The target is a chemosensory protein from Gryllus longicercus: MKTLVFLCLAVATVMAVEKYPDQWDNYPIDDVLKNDRILVVYIKCSLQDTPCSNKEAERLRQYLPEAIRTGCERCTDKQKELARYVIRFLREHKPQEWASIVSKYDPTGELRAKYEHFLKA

The starting binder is a nanobody, numbered sequentially along its chain: QVQLVESGGGSVQPGESLRLSCQASGRSIDDFEMAWYRQAPGKQRELVARIDFNGATEYGDSAWGRFTISRDNTRNTVYLQMTSLNVEDTAVYYCNGETLSDSYPLTLEDYWGRGTQVTVSS

This is the structural model for those sequences.
């Protein structure tokens, strides 16, 4: 009985969606977006199939496929706000680079409704 | 530790060609902006050619139409193909790489090679 109750509590905690590390919640995103040389490092890294030489950009690249596929399900509320801000910035100021990211991560276009809904929230 | 090492310099006659190589080590150059600079005796260092990670290029006035920069990320190497060389091209040629620091947040850092001598004389 006690062992079964513990297992049920463990199952309940496993069913909760584990969020990405909250150290990204207050990332100084404007320092990236306002410096084109820094921004292009992050964009280049997100577009390549091999590990990036910059460790922080590589960490982002590793999270991107799941975050995009799930509509940022594992993102904290702050991370979702940052992602919306970045996406809107890229669509306005870096439209060719945005198109390349979309082509890489949603080549069939099947995720379009999901990310358009994400942007409206 | 990032290191850039130039090779391929030497002495040639006017009108001849040389190909310079810059071998990088310590980090992949995949996200580096790479460049060649040169410095002739008594002159300031000047840009010869630049290539970004997408392959977009920029050339200094003295190099336009005669020199070609290229990169091979699989070999971690950048090249400068120089043609129609003349005496004014005599200089030390330096490889440069700029990338985002791993040590300081959101900071760009430059790396420089020691240079390779190119001498054009009749």
């Amino acid at each position: 009985m006690k062992t079964l109750v513990f297992l049920c509590l463990a199952v309940a905690t496993v069913m909760a969606v584990e969020k990405y590390p909250d150290q990204w919640d207050n990332y100084p995103i404007d320092d990236v977006l306002k410096n084109d040389r820094i921004l292009v490092v992050y964009i280049k890294c997100s577009l390549q199939d091999t590990p990036c030489s910059n460790k922080e950009a590589e960490r982002l690249r590793q999270y991107l496929p799941e975050a995009i596929r799930t509509g940022c399900e594992r993102c904290t509320d702050k991370q979702k706000e940052l992602a919306r801000y970045v996406i809107r910035f890229l669509r306005e100021h870096k439209p060719q680079e945005w198109a390349s990211i979309v082509s890489k991560y949603d080549p069939t276009g099947e995720l379009r409704a999901k990310y358009e809904h994400f942007l409206k929230a | 530790q990032v290191q850039l090492v130039e090779s391929g310099g030497g002495s040639v006659q006017p009108g001849e060609s040389l190909r310079l190589s810059c071998q990088a080590s310590g980090r992949s150059i995949d996200d580096f902006e790479m460049a060649w600079y040169r410095q002739a005796p008594g002159k300031q260092r000047e840009l010869v050619a630049r290539i970004d990670f997408n392959g977009a290029t920029e050339y200094g006035d003295s190099a336009w139409g005669r020199f070609t920069i290229s990169r091979d990320n699989t070999r971690n190497t950048v090249y400068l193909q120089m043609t129609s060389l003349n005496v004014e091209d005599t200089a030390v040629y330096y490889c440069n790489g700029e990338t985002l620091s791993d040590s300081y947040p959101l900071t760009l850092e430059d790396y420089w090679g020691r240079g390779t001598q190119v001498t054009v004389s009749s």

All structures and binding outcomes here are computed predictions, and none has been measured in an experiment.

## Candidate 1

The sequence containing L100S, S101L, D102E and L106E is predicted to bind more loosely than its parent sequence, the starting design. In the parent, binder Leu100 rests against target Ile38, Val41, Tyr42 and Asn54, and binder Leu106 against target Pro28, Asp31, Val32 and Ile38. The candidate has no reliable pose, plausibly because serine and glutamate cover these largely nonpolar surfaces poorly.

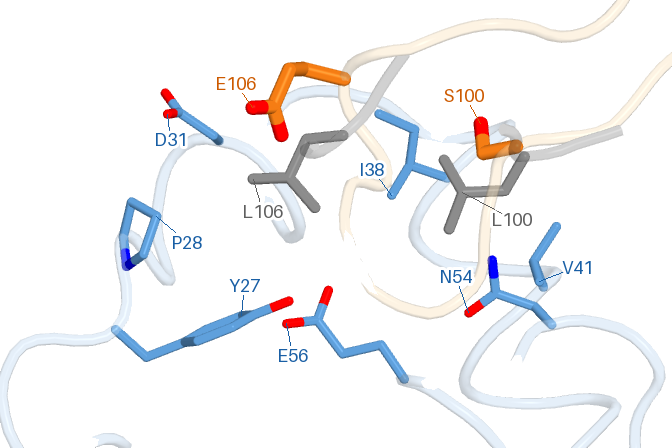
L106E and L100S, overlaid on the parent's pose near target Pro28, Ile38 and Val41, with old side chains gray, new ones orange and target residues blue. Only one of the repeated predictions is pictured each time, with dashes for its possible hydrogen bonds; the description keeps to bonds found in a majority of the models.

## Candidate 2

For the M34V, E98K, T99V and L106F variant, the predicted verdict is an impaired binder. The parent's Glu98 forms a salt bridge with target Arg37, so lysine would replace attraction with repulsion. This remains an inference, since the variant cannot be placed with confidence.

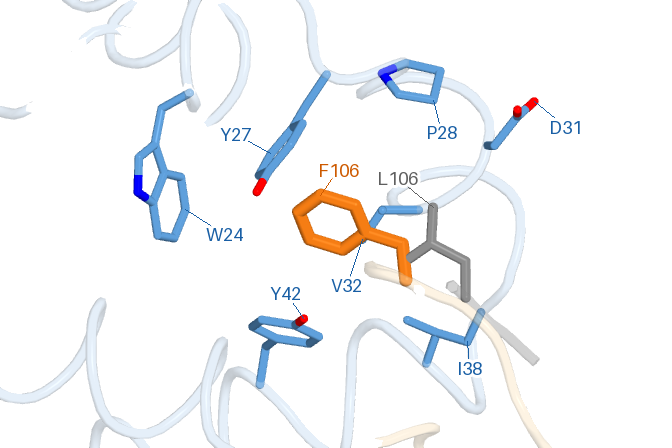
L106F beside target Pro28, Val32, Ile38 and Tyr42.

## Candidate 3

With E98K, T99V and L106F, binding is probably looser than in the parent sequence. Binder Met34, which has no steady target contact, is intact this time, yet the pose is still uncertain. The loss therefore does not require M34V. Charge reversal near target Arg37 and a bulky ring near target Ile38 both remain possible causes.

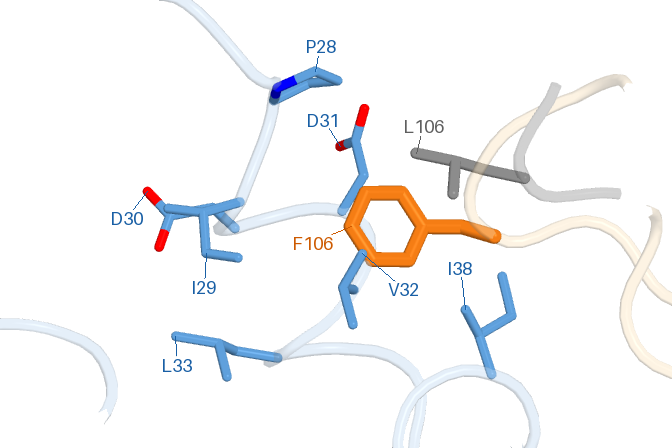
L106F, overlaid on the parent's pose near target Pro28, Asp31, Val32 and Ile38.

## Candidate 4

Should D31G and D102N be adopted, the target is expected to be held more weakly. Binder Asp31 touches target Val41 and hydrogen-bonds to target Ser53, while binder Asp102 bonds to target Asn54 and the Lys55 backbone. Glycine has no side chain to offer and asparagine lacks the charge, either of which might explain why no dependable pose emerges.

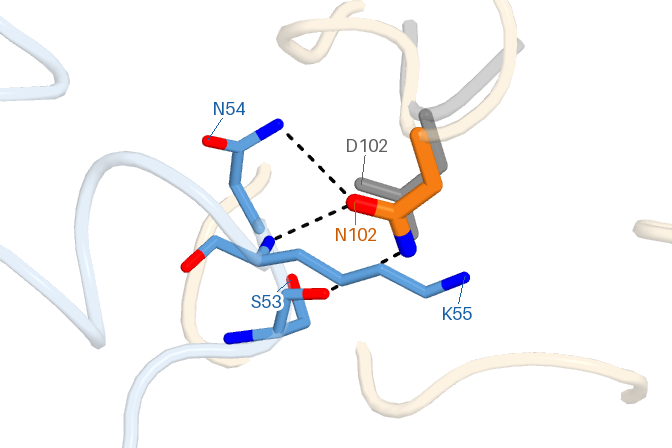
D102N beside target Ser53, Asn54 and Lys55.

## Candidate 5

With R27V, E33Y, E98T and L100F on the binder, predicted affinity decreases. The swaps remove the side chains that hydrogen-bond to target Ser53 from position 27 and pair with target Arg37 from position 98, and they put a rigid ring where Leu100 fits. Without a credible pose, their effects cannot be separated.

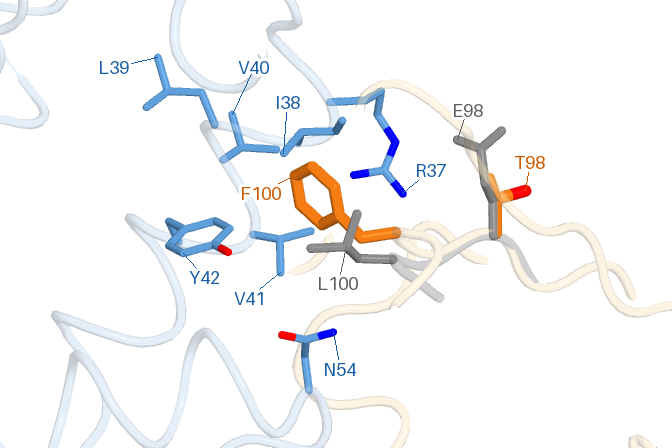
L100F and E98T, overlaid on the parent's pose near target Arg37, Ile38, Val41 and Tyr42.

## Candidate 6

The computed outcome of E98T, L106P and E109V is a gain in binding. Binder Thr98 gives up the salt bridge and only grazes target Arg37, Pro106 lies against target Tyr42, and Val109 makes no lasting contact. Some contacts with target Ser53, Val41 and Asn54 disappear.

In exchange, binder Tyr104 reaches target Tyr27 and the Gln23 backbone, and binder Pro105 meets target Pro28. Proline restricts backbone motion and may favor this arrangement of CDR3, though no swap is tested alone. This candidate becomes the parent sequence.

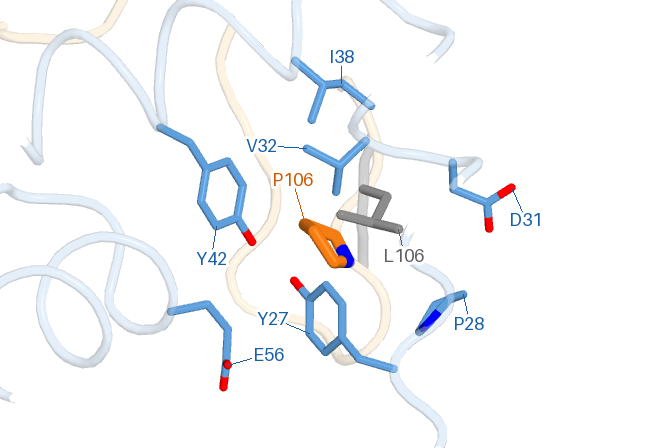
L106P among target Pro28, Val32, Ile38 and Tyr42.

## Candidate 7

The sequence containing T98E, Y104R, P106L and T107V is predicted to bind far more loosely. It undoes the recent swaps at 98 and 106 and replaces the binder ring that lies on target Tyr27. No trustworthy pose remains to show which change matters.

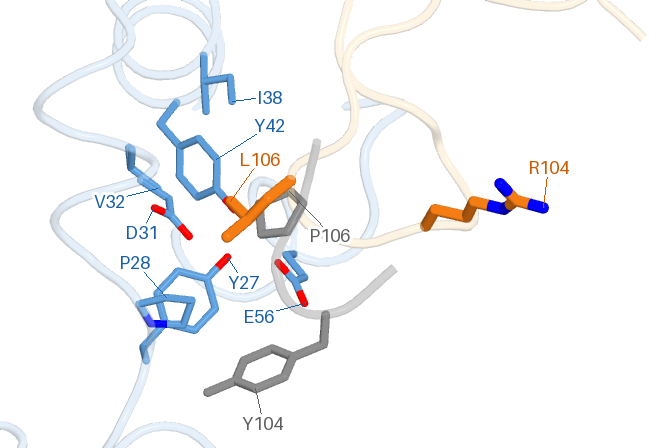
P106L and Y104R near target Tyr27, Ile38, Tyr42 and Glu56.

## Candidate 8

For D30S, F53S, D102N and Y104F, the modelled verdict is a weaker binder. Binder Phe53 covers target Val40, Val41 and Lys44, whereas serine merely brushes Lys44. Binder Asn102 keeps the contacts with target Lys55, and Phe104 lies against target Gln23, Trp24, Tyr27 and Glu56 but has no hydroxyl to bond with the Gln23 backbone. Uncovering the valines and losing that bond are both plausible costs.

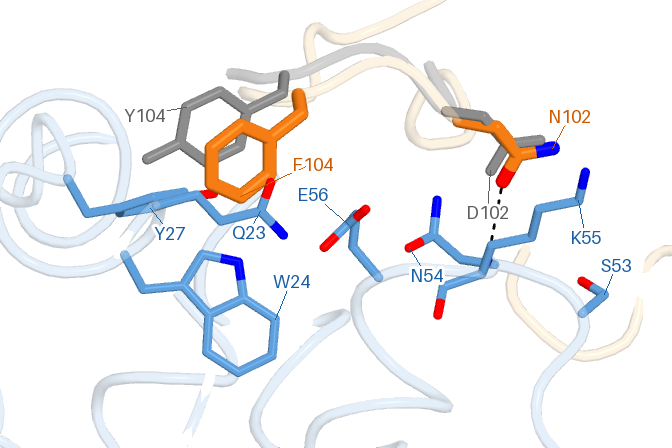
Y104F and D102N near target Gln23, Trp24, Tyr27 and Lys55.

## Candidate 9

R27L, S28Q and D31S probably leave binding looser than in the parent sequence. Of these CDR1 residues, only Asp31 makes a clear contact in the parent, a hydrogen bond to target Ser53. A shorter serine might not reach it, but the new pose is too uncertain to tell.

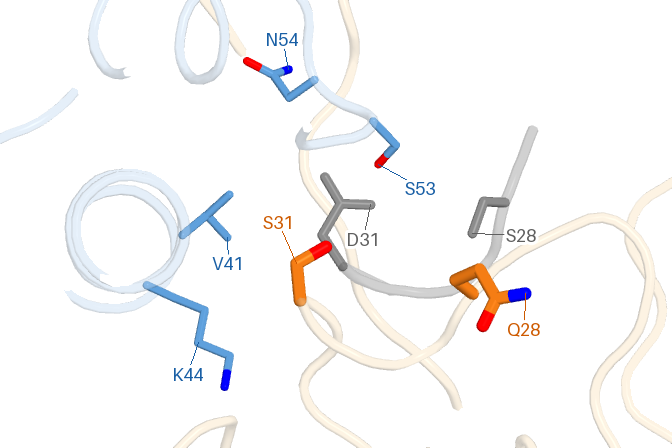
D31S and S28Q near target Val41, Lys44 and Ser53.

## Candidate 10

Should T57L and Y104R be adopted, the target is expected to be held much more tightly. Binder Arg104 keeps the tyrosine's contacts with target Tyr27 and the Gln23 backbone and adds a salt bridge to target Glu56, despite the like charge of target Arg59 nearby. Binder Leu100 and Asp102 regain hydrogen bonds to target Asn54, while binder Phe53 trades packing on target Lys44 for Arg37 and Pro106 leaves target Tyr42.

Position 57 has no steady contact before or after, so arginine is the likelier contributor, although it is not isolated. The same swap appears in candidate 7, which shows how much the accompanying changes can matter. Both swaps enter the parent sequence.

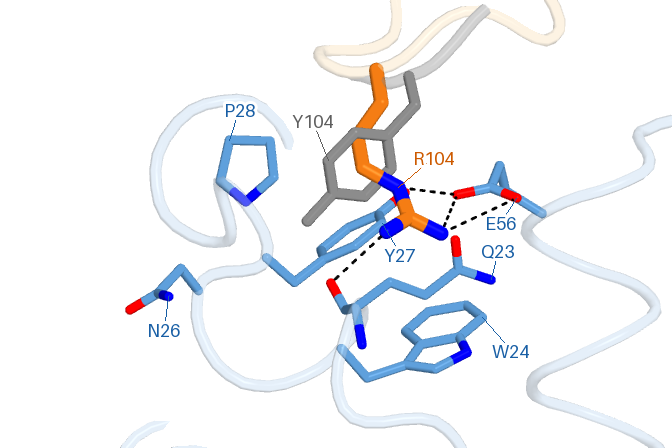
Y104R beside target Gln23, Tyr27, Pro28 and Glu56.

## Candidate 11

With T98N and D102E, modelled affinity falls below that of the parent sequence. Binder Asn98 gains a hydrogen bond to target Arg37, and binder Asp31 a salt bridge to target Lys44. However, the longer Glu102 touches target Asn54 without hydrogen-bonding to it, and binder Pro106 leaves target Ile38. The new polar contacts apparently do not make up for these losses.

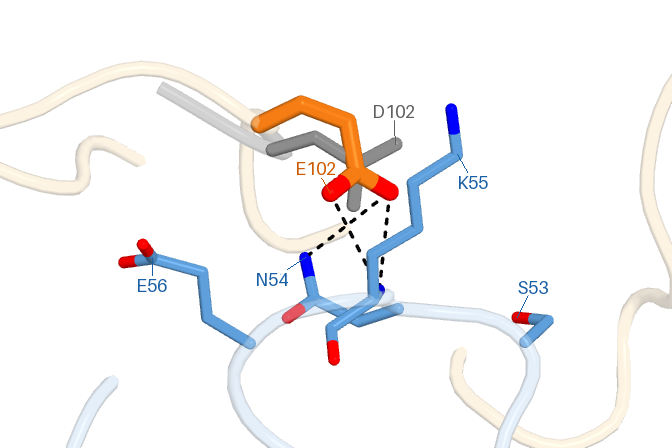
D102E beside target Ser53, Asn54, Lys55 and Glu56.

## Candidate 12

The predicted outcome of F53L, L100F, S103E and R104Y is a large loss of binding, with no settled pose. The swaps reshape both binder side chains that rest on target Val41. They also remove the positive partner of target Glu56 and add a negative charge next door, so shape and charge may both suffer.

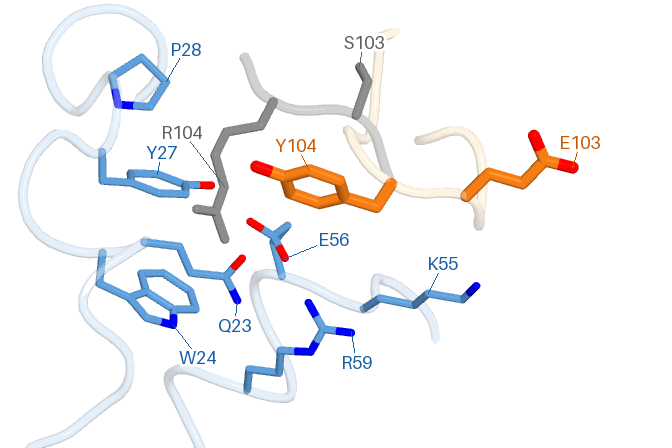
R104Y and S103E, overlaid on the parent's pose near target Tyr27, Lys55, Glu56 and Arg59.

## Candidate 13

The sequence containing D31K, F53S and D102R is computed to bind far more loosely, and its placement is unreliable. Both binder aspartates become positive near target Lys44 and Lys55, which could cause repulsion. As in candidate 8, serine also removes the ring covering target Val40 and Val41.

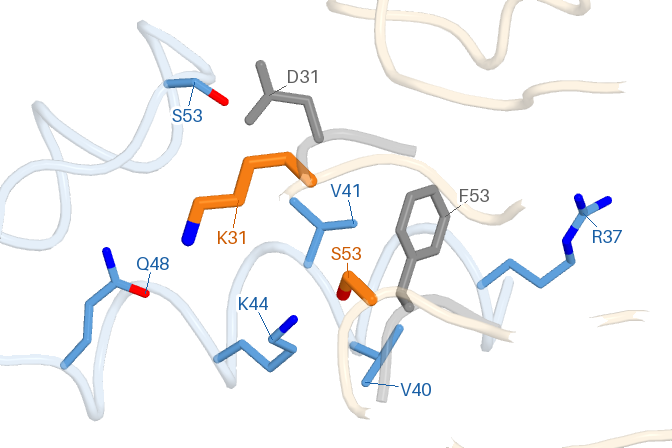
F53S and D31K, overlaid on the parent's pose near target Val40, Val41, Lys44 and Ser53.

## Candidate 14

For D31Q, P106V and L108E, the predicted verdict is a severely impaired binder. In the parent, Pro106 touches target Val32 and Ile38, and Leu108 touches target Arg37 and Ile38. Glutamate could in principle pair with the arginine, but it would be a poor neighbor for the isoleucine. No convincing pose is available to test that reading.

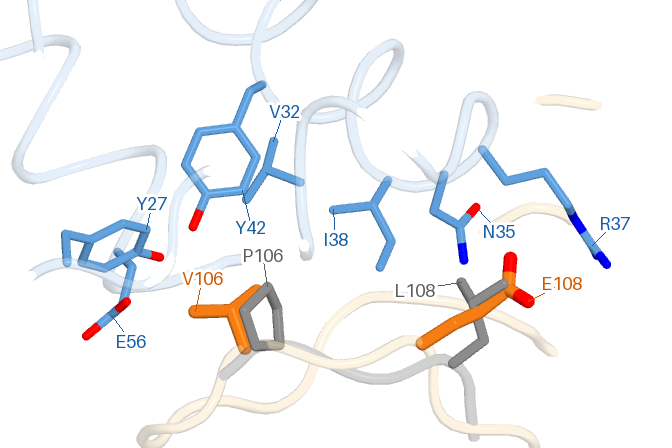
P106V and L108E near target Val32, Arg37 and Ile38.

## Candidate 15

L100Y, S101N and P105K probably make binding much looser. Tyrosine may crowd the site that binder Leu100 fills, and lysine replaces the compact proline lying against target Pro28 and Asp31. Binder Ser101 bonds to target Asn54 through its backbone, which asparagine could also do. With the pose unresolved, no one swap can be blamed.

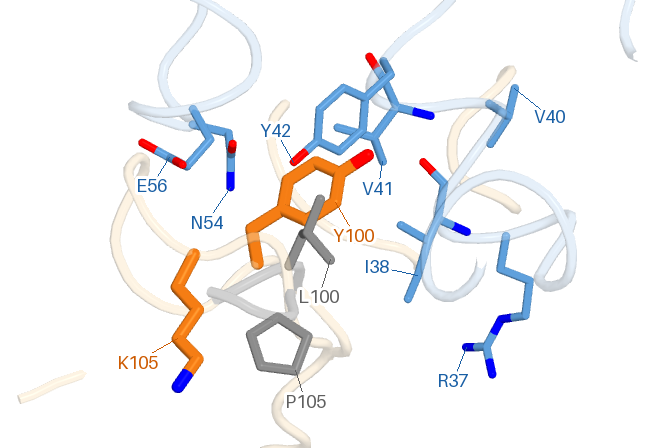
L100Y and P105K, overlaid on the parent's pose near target Ile38, Val41, Tyr42 and Asn54.

## Candidate 16

Should N54F, P106L and L108I be adopted, the target is expected to be held far more weakly. Binder Phe54 spreads over target Val40, Ile43, Lys44 and Leu47, Leu106 touches target Asp31, Ile38 and Tyr42, and Ile108 keeps its predecessor's partners. Binder Asp30 also pairs with target Lys44.

Yet target Arg37 loses its salt bridge with binder Glu33 and its packing with binder Phe53, and binder Leu100 loses its backbone bond to target Asn54. The larger side chains may gain local contact by displacing the rest of the interface.

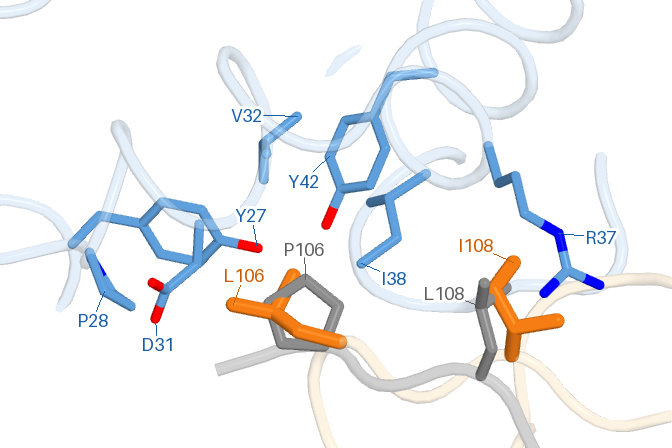
P106L and L108I near target Asp31, Arg37, Ile38 and Tyr42.

## Candidate 17

With N54D, A56S, T99V and T107V, predicted affinity increases. Binder Asp54 now rests on target Val40, which asparagine only skims, and its charge may suit nearby target Lys44, though no salt bridge appears. The other swapped residues make no steady contact, and binder Leu100 loses its packing on target Asn54. The contacts do not really explain the gain. All four swaps are kept.

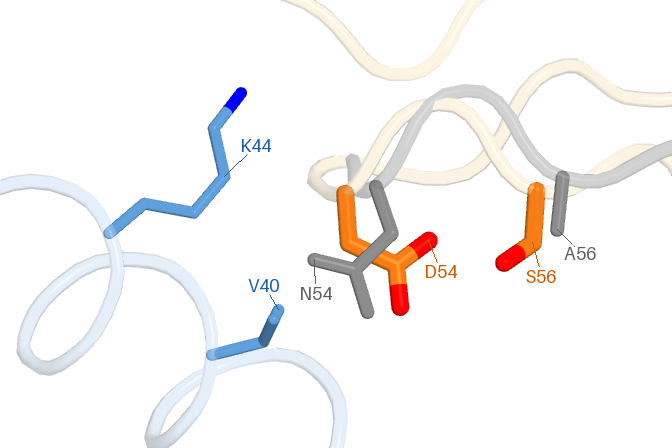
N54D and A56S near target Val40 and Lys44.

## What the predictions favor

Candidate 17 is the best design overall, with a confidently modelled interface and far stronger predicted binding than the start: QVQLVESGGGSVQPGESLRLSCQASGRSIDDFEMAWYRQAPGKQRELVARIDFDGSLEYGDSAWGRFTISRDNTRNTVYLQMTSLNVEDTAVYYCNGTVLSDSRPPVLVDYWGRGTQVTVSS

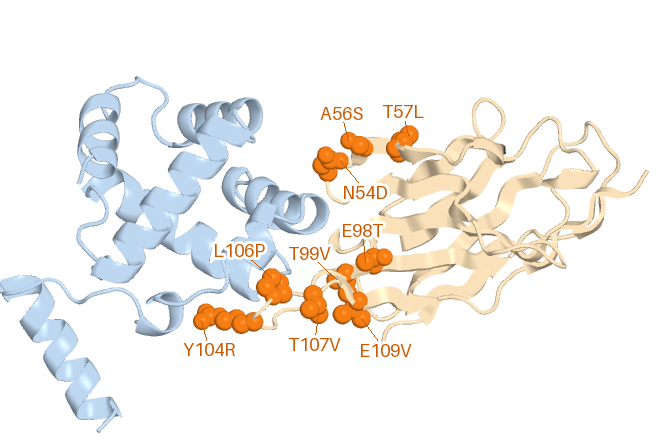
The final complex, with the target pale blue, the binder pale orange and side chains that differ from the start as orange spheres.

The predictions favor nonpolar cover for the target helix bearing Arg37, Ile38, Val40, Val41 and Tyr42. The binder supplies an aromatic ring at 53, leucines at 100 and 108, and compact prolines at 105 and 106, which extend the cover to target Pro28 and Val32.

Around this patch they favor matched polar partners. Binder Arg104 pairs with target Glu56 and lies on target Tyr27, and binder Glu33 pairs with target Arg37. Short acidic side chains at binder positions 31 and 102, together with the backbone at 100 and 101, hydrogen-bond to the target's Ser53–Lys55 stretch.

Changes to avoid include serine or aromatic rings at binder position 100, smaller residues at 53, positive charges at 31, 98 or 102, glutamate at 108, and a return to leucine at 106. Each appears only alongside other swaps, so these cautions are inferences. Extra contacts are favored only when the existing interface can accommodate them.